Interviewer: The target is an Hsp20/alpha crystallin family protein from a Planctomycetales bacterium.

Target sequence: MAERHSFFVPTRHPCAPDWQPPVDVYRCPRGWLVKVDLAGVRRDEIRVSCRQRQLVITGERRDCRVIDGQQAYSMEICYSQFERRIELPVEIEQLDIQVDYRDGMLLISLSQEGSS

Starting minibinder: PPPEYTVILRELEDGSLEIEFRRGGETLFIITFDAEMYARIKSRLKAFVKRMLRNAVEREERRQ

Predicted structure:
């Protein structure tokens, strides 16, 4: 449990994520739909990791600043490493998985198929 | 010419399996199974990949 001093300090601590993306989880008749807001993140910088009953969404959002002549006035957008963990009430290995990324939104569909 | 779909499988140093789905040289998505889950799905991996690819192709073609 490394919750204390690492995860939002501007740091050299490589294990802590800098931010957690917002997530919606929907229960569907045949499974689940997980929706993750990753606006500004490139497709190749997103990793959807599956383990037992968890989805773990990790990656990096790069800041594409134009520095010349800029001064910060108000800053709310988080950048750099992100991580979000989503626990489901079922084992993911038994589900069919579909992943789609469009318009900054990651969609993960987990559904039961006709497997025995 | 129709776009090419490719799938790249990489076993990572920690024993997990990374699968990248691509269309026309661009990444569609990347999914990873940790070592424990990879071991449990290994015998069905081909079926998992085929279903994910088929669904991705159908989705991308509807967008055209």
């Amino acid at each position: 449990m490394a919750e204390r001093h690492s995860f939002f300090v501007p740091t050299r601590h490589p294990c802590a994520p800098d931010w957690q993306p917002p997530v919606d989880v929907y229960r569907c008749p045949r499974g689940w739909l997980v929706k993750v807001d990753l606006a500004g993140v490139r497709r190749d910088e997103i990793r959807v990791s599956c383990r037992q009953r968890q989805l773990v969404i990790t990656g990096e959002r790069r800041d594409c600043r134009v520095i010349d002549g800029q001064q910060a006035y108000s800053m709310e957008i988080c950048y750099s490493q992100f991580e979000r963990r989503i626990e489901l009430p079922v084992e993911i290995e038994q589900l069919d998985i579909q992943v789609d990324y469009r318009d900054g939104m990651l969609l993960i569909s987990l559904s039961q198929e006709g497997s025995s | 010419p129709p776009p090419e779909y490719t799938v790249i499988l990489r076993e990572l140093e920690d024993g997990s399996l990374e699968i990248e789905f691509r269309r026309g040289g661009e990444t569609l998505f990347i999914i990873t199974f940790d070592a424990e889950m990879y071991a449990r799905i290994k015998s069905r991996l081909k079926a998992f990949v085929k279903r994910m690819l088929r669904n991705a192709v159908e989705r991308e073609e509807r967008r055209q």

Designer: Every structure and outcome here is a computed prediction, with nothing measured.

Interviewer: Would the binder bind better or worse after Arg40His?

Designer: Worse, the prediction says. Arg40, in the binder's first helix, forms salt bridges with the target's Glu91 and Glu93. Histidine still touches Glu93, but the bridges go. It is shorter and mostly uncharged, which probably suits this acidic patch less well. Arg40 stays.

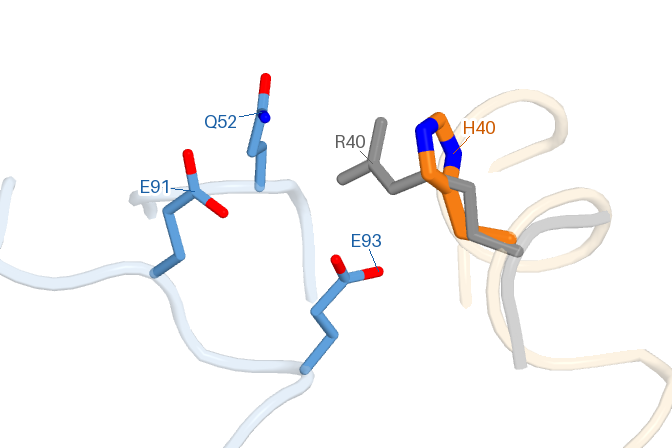
Arg40His near the target's Gln52, Glu91 and Glu93, with the old side chain gray, the new one orange and target residues blue. These views use one predicted model apiece and draw its polar contacts as dashes; a bond that most other predictions lack is treated as absent in the text.

Interviewer: Is Ala47Arg a gain-of-affinity mutation?

Designer: Yes, predicted affinity improves. Position 47 lies in the binder's second helix, and neither alanine nor arginine keeps a steady contact with the target, so the contacts don't explain the gain. This variant becomes the baseline.

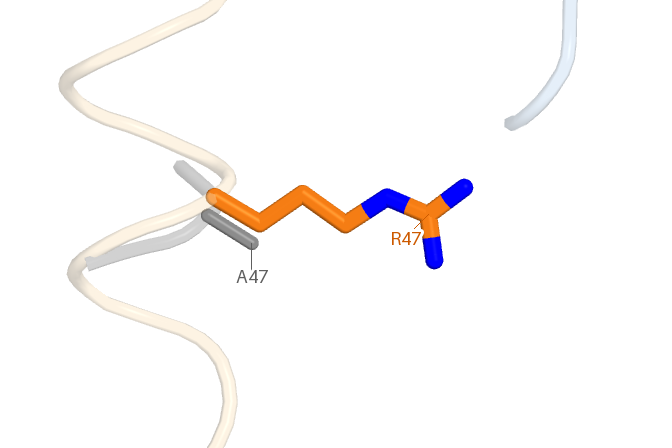
Ala47Arg, with no target residue close enough to be drawn.

Interviewer: Is Asp34Asn + Arg51Val tolerated without loss of affinity?

Designer: No, the predicted loss is large, and the binder can't be placed reliably. In the baseline, its loop residue Asp34 makes a backbone hydrogen bond with the target's Cys50 and rests against the target's Arg51. The binder's own Arg51, in the second helix, forms a salt bridge with the target's Asp96, which valine cannot do. Both mutations remove a charge, and either could be responsible. Neither is kept.

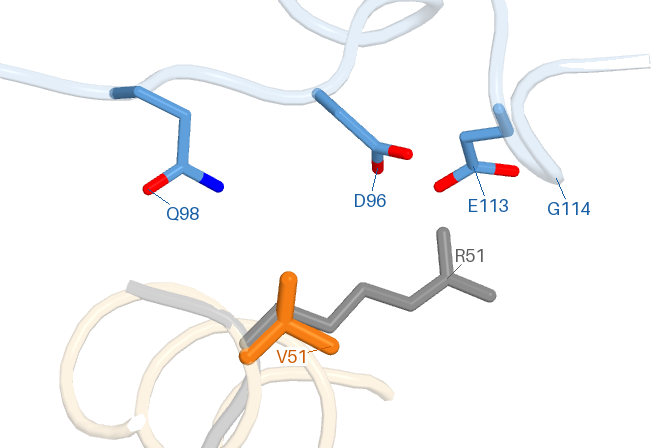
Arg51Val laid onto the baseline's pose, near the target's Asp96, Gln98, Glu113 and Gly114.

Interviewer: Does Met37Leu + Asn55His make this a weaker binder?

Designer: No, it is predicted to be stronger. In the first helix, Met37 touches the target's Cys50, Ile92 and Glu93. Leucine keeps Cys50 and Ile92 and trades Glu93 for the target's Arg51. Position 55, in the second helix, meets the target's Gln98 before and after. A less flexible hydrophobic side chain may sit well at 37, but this step can't divide the credit. Both mutations join the baseline.

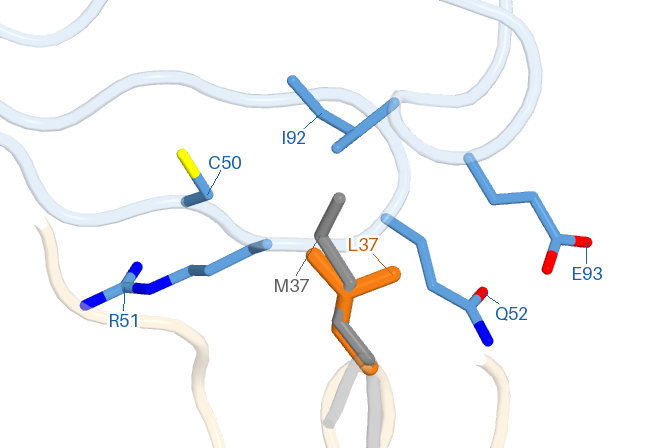
Met37Leu beside the target's Cys50, Arg51, Gln52, Ile92 and Glu93.

Interviewer: Would binding be better or worse after Ile31Val?

Designer: Worse, as modelled. Ile31 is in the binder's third strand, which pairs with a target strand, and its side chain lies against the target's Val48 and Cys50. Valine, a carbon shorter, only grazes those residues and Val99. Looser hydrophobic packing is the likely cost, and the baseline stands.

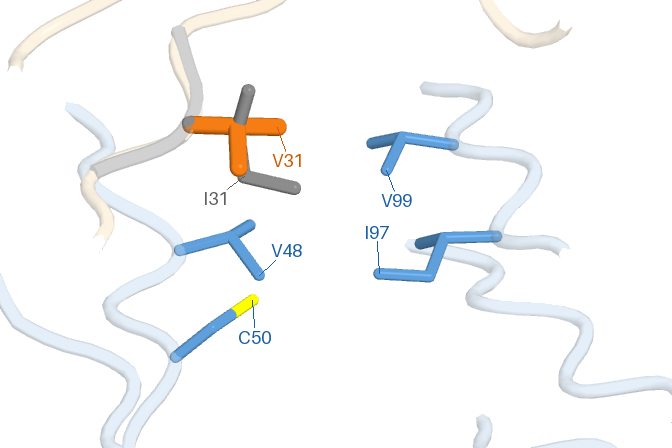
Ile31Val among the target's Val48, Cys50, Ile97 and Val99.

Interviewer: Does Phe29Ala + Arg63Asn gain affinity?

Designer: No, predicted affinity drops sharply, and no dependable binding arrangement emerges. Phe29, in the third strand, covers the target's Val99. Arg63, in the second helix, forms a salt bridge with the target's Asp100 and lies against Arg102 despite their like charges. The pair removes both an aromatic ring and a positive charge, so I can't single one out. Both are discarded.

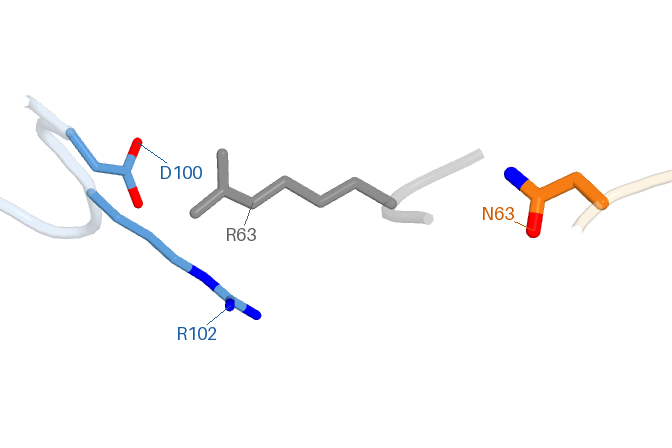
Arg63Asn laid onto the baseline's pose, near the target's Asp100 and Arg102.

Interviewer: Is Ile31Val + Thr32Ile tolerated?

Designer: Yes, and predicted affinity even improves. Val31 again makes only light contact. At position 32, isoleucine preserves threonine's backbone hydrogen bonds with the target's Val48 and Cys50, still touches Ser49, and now reaches the target's Arg47. Elsewhere, the binder's Arg51 gains a salt bridge with the target's Glu113.

Since Ile31Val alone does worse on the same baseline, the gain points to Thr32Ile. Isoleucine favors a strand, as threonine does, and its extra hydrocarbon may nestle against the nonpolar part of the target's arginine. Both mutations are carried forward.

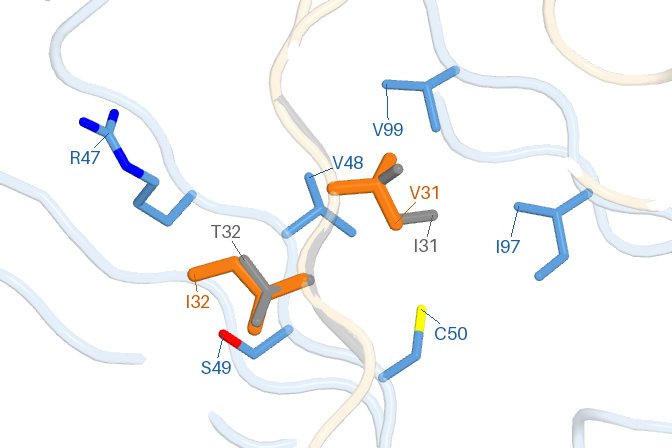
Thr32Ile and Ile31Val with the target's Arg47, Val48, Ser49, Cys50, Ile97 and Val99.

Interviewer: Does Asp34Phe + Ile41Tyr weaken binding?

Designer: Yes, greatly in the prediction, which leaves the binder's placement uncertain. Asp34 sits where the strand pairing ends, against the target's Cys50 and Arg51, while Ile41 in the first helix just brushes the target's Glu93. Bulky rings might crowd either site or disturb the binder's fold. The baseline is unchanged.

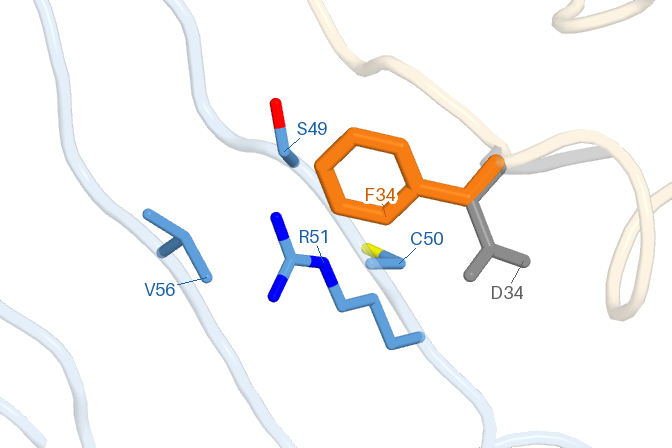
Asp34Phe laid onto the baseline's pose, near the target's Ser49, Cys50, Arg51 and Val56.

Interviewer: Better or worse after Phe29Ile + Arg44Lys?

Designer: Much worse, apparently, with no trustworthy model of the complex. Isoleucine stays hydrophobic but lacks the flat ring that Phe29 sets against the target's Val99. Lysine retains the charge of the binder's loop residue Arg44, but not the broad guanidinium group that bridges to the target's Glu93. Shape may matter at either position, and neither mutation is kept.

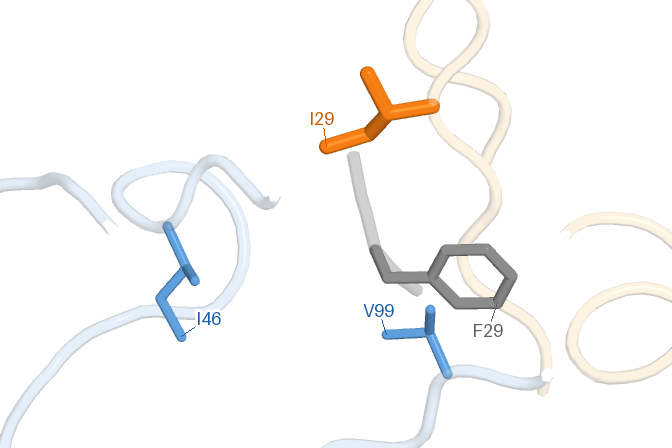
Phe29Ile laid onto the baseline's pose, near the target's Ile46 and Val99.

Interviewer: Is Thr27Asp + Leu28Tyr a gain in affinity?

Designer: No, it brings a large predicted loss. In the third strand, Thr27 touches the target's Arg43 and Asp44, and Leu28 skims Arg43. Afterwards, Asp27 forms a salt bridge with Arg43, and Tyr28 leans on Asp44. The binder's Ile41 and Arg51 also gain contact with the target's Glu93 and Asp96, respectively.

However, the binder's Glu18 loses its salt bridge to the target's Arg47, Ile30 leaves the target's Asp44, and His55 loses a hydrogen bond to Asp96. The new bridge seems to come with a less favorable fit overall, so the pair is dropped.

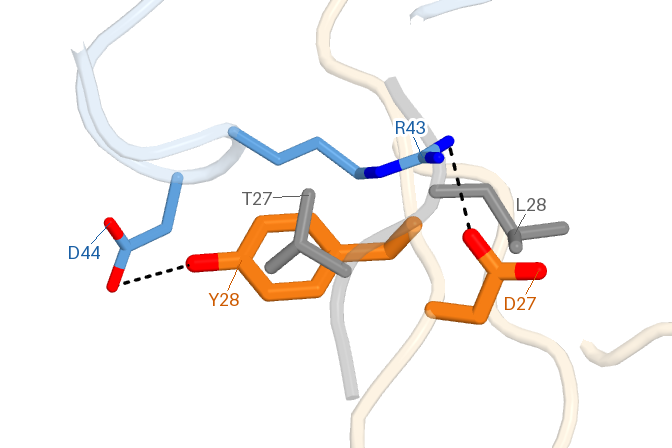
Leu28Tyr and Thr27Asp beside the target's Arg43 and Asp44.

Interviewer: Is Thr27Asp + Phe29Val tolerated without loss of affinity?

Designer: No, computed affinity falls steeply, and the prediction doesn't settle on a convincing complex. Aspartate puts a negative charge where threonine touches the target's Asp44 as well as Arg43, and valine offers less surface to cover the target's Val99. Either could hurt. The baseline remains.

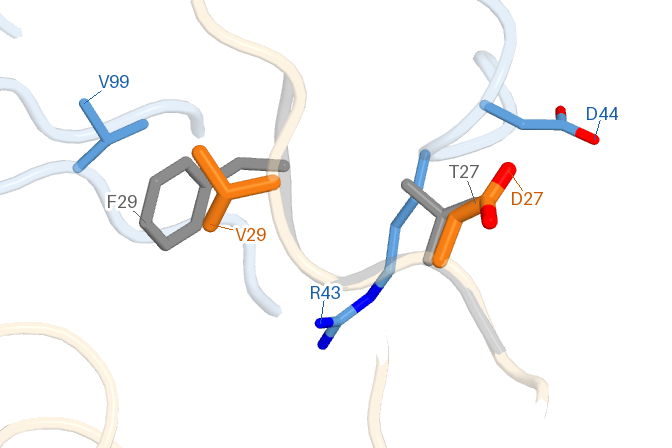
Phe29Val and Thr27Asp laid onto the baseline's pose, near the target's Arg43, Asp44 and Val99.

Interviewer: Does Glu18Trp + Arg63Phe make it a weaker binder?

Designer: Yes, it is predicted to be far weaker. Glu18, in the second strand, gives up its salt bridge with the target's Arg47, although tryptophan still touches that residue. Phe63 stays against the target's Arg102 and removes the like-charge encounters there and at Arg43, but forfeits the bridge to Asp100.

The binder's Glu60 gains a bridge to Arg102, and its Ile41 and Arg51 gain contacts, while Thr27 leaves the target's Arg43 and His55 loses its hydrogen bond. I infer that these rings are a poor trade for the charge pairs, though their separate costs are unknown. Neither stays.

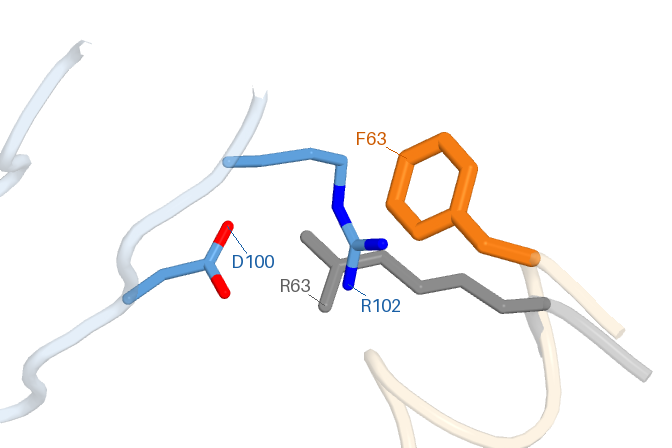
Arg63Phe next to the target's Asp100 and Arg102.

Interviewer: Would binding be better or worse with Phe29Val alone?

Designer: Far worse by prediction, and the binder again has no reliable position. This isolates position 29: exchanging the ring over the target's Val99 for valine is enough to do the damage. The earlier pairs containing alanine, isoleucine or valine here are consistent with a need for a large aromatic side chain, whether for the contact itself or to support the binder's fold. Phe29 stays.

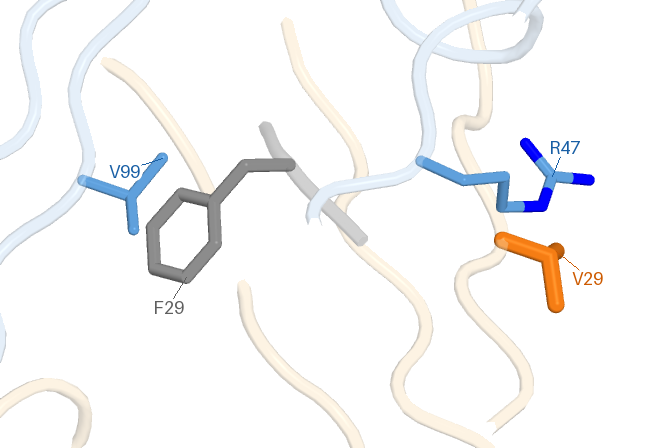
Phe29Val laid onto the baseline's pose, near the target's Arg47 and Val99.

Interviewer: Does Phe33Val + Phe48Trp gain affinity?

Designer: No, it reduces predicted affinity. Phe33, in the third strand, presses against the target's Cys50, which valine hardly reaches. In the second helix, replacing Phe48 with tryptophan shifts its contact from the target's Glu93 to Ile97. Thinner packing at Cys50 is a plausible cause, but the larger ring could also contribute. Both are set aside.

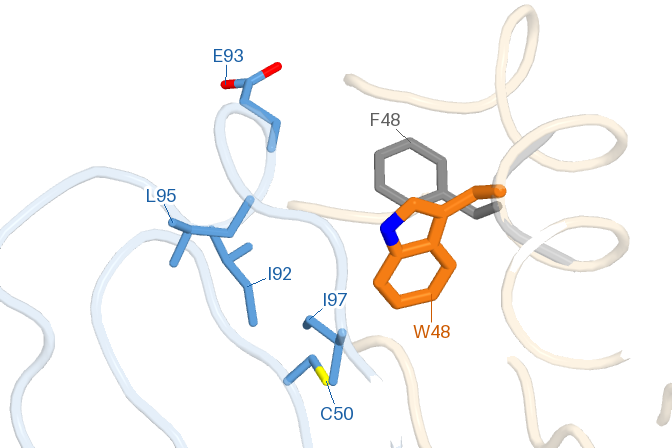
Phe48Trp among the target's Cys50, Ile92, Glu93, Leu95 and Ile97.

Interviewer: Is His55Asn tolerated?

Designer: Yes, with predicted affinity about unchanged. Restoring the binder's original asparagine removes a hydrogen bond to the target's Asp96 and preserves the contact with Gln98. That bond seems to add little, which suggests Met37Leu matters more in their shared step, although the baseline has changed since then. His55 is retained.

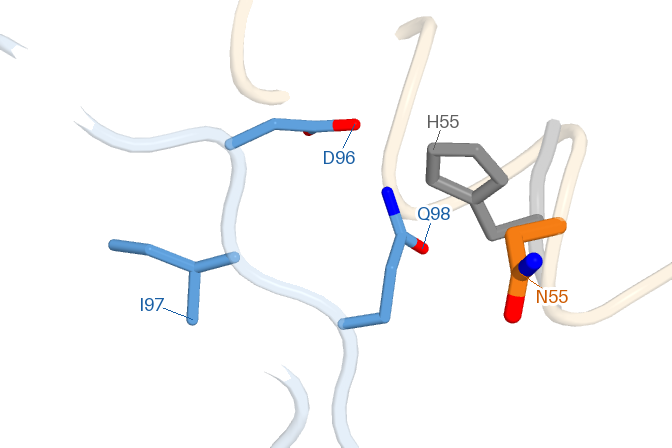
His55Asn beside the target's Asp96, Ile97 and Gln98.

Interviewer: Does Ile30Val weaken the binder?

Designer: Yes, weaker binding is expected. Ile30, in the third strand, touches the target's Asp44 and Arg47 and makes a backbone hydrogen bond with Val48. Valine keeps that bond and the Arg47 contact but no longer reaches Asp44. Isoleucine's extra carbon appears to be useful even against charged residues, and it stays.

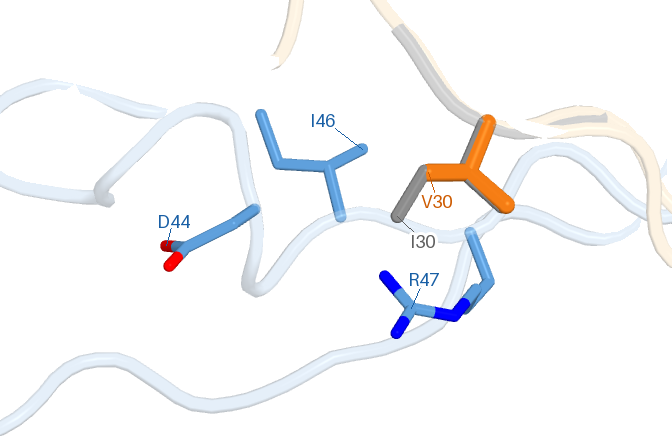
Ile30Val near the target's Asp44, Ile46 and Arg47.

Interviewer: Better or worse after Leu37Gln + Arg40Gln?

Designer: Much worse in the prediction, with no credible docked arrangement. Leu37 fits against the target's Cys50, Arg51 and Ile92, while Arg40 touches Gln52 and bridges to Glu91 and Glu93. Glutamine makes the first position polar and the second neutral, so the first helix probably loses both hydrophobic and electrostatic support. The pair is not kept.

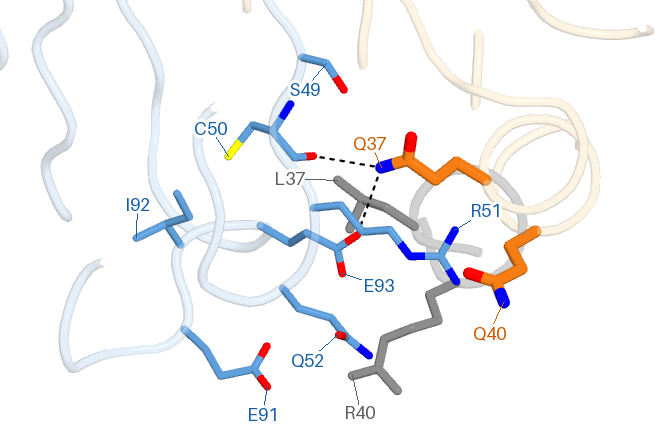
Leu37Gln and Arg40Gln with the target's Ser49, Cys50, Arg51, Gln52, Glu91, Ile92 and Glu93.

Interviewer: Is Leu37Ile + Phe48Leu a gain in affinity?

Designer: No, predicted affinity is about the same. Ile37 keeps the target's Cys50 and Arg51 and exchanges Ile92 for Glu93. Leu48 leaves Glu93 and lightly touches the target's Asp96 and Ile97. The binder's Arg40 loses its bridge to Glu91 but settles against Glu93, its Arg44 swaps a bridge to Glu93 for a hydrogen bond to that residue's backbone, and Ile30 loses the target's Asp44. These shifts may roughly balance, and the baseline stands.

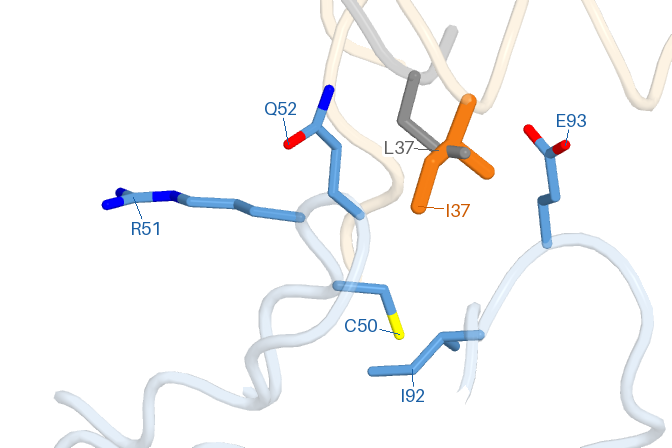
Leu37Ile beside the target's Cys50, Arg51, Gln52, Ile92 and Glu93.

Interviewer: Which design is best overall?

Designer: The one carrying Ile31Val + Thr32Ile + Met37Leu + Ala47Arg + Asn55His. It is predicted to bind far better than the start, with a confidently modelled interface.

Final sequence: PPPEYTVILRELEDGSLEIEFRRGGETLFIVIFDAELYARIKSRLKRFVKRMLRHAVEREERRQ

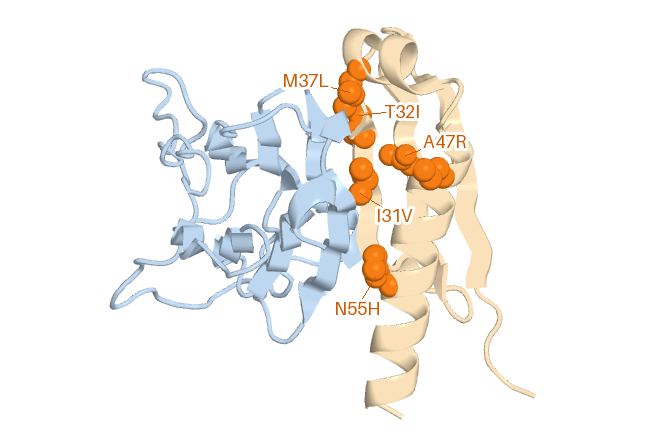
The whole final complex, with the target pale blue, the binder pale orange and side chains that differ from the start as orange spheres.

Interviewer: What does this target want from a binder?

Designer: The predictions favor a strand whose backbone pairs with the target's Val48 and Cys50, through binder positions 30 and 32 and loop residue 34. Around it they favor ample hydrophobic side chains: phenylalanine at 29 over the target's Val99, isoleucine at 30 and 32 against the target's Arg47, and leucine or perhaps isoleucine at 37 by Cys50. Phe33 probably helps there too.

They also favor complementary charges, with the binder's Arg40 facing the target's Glu91 and Glu93. The binder's Glu18, Asp34, Arg44, Arg51 and Arg63 look worth keeping, though each is only changed as part of a pair. Arg59 bridges to the target's Asp100 but is untested. Arginine at binder position 47 helps without a clear contact, and 55 accepts histidine or asparagine.

The predictions argue against shrinking the strand's hydrophobic side chains, above all Phe29, with Val31 coming out ahead only alongside Ile32. They also discourage trading charged partners for neutral or aromatic residues, or valuing a new salt bridge without checking what the rest of the interface loses.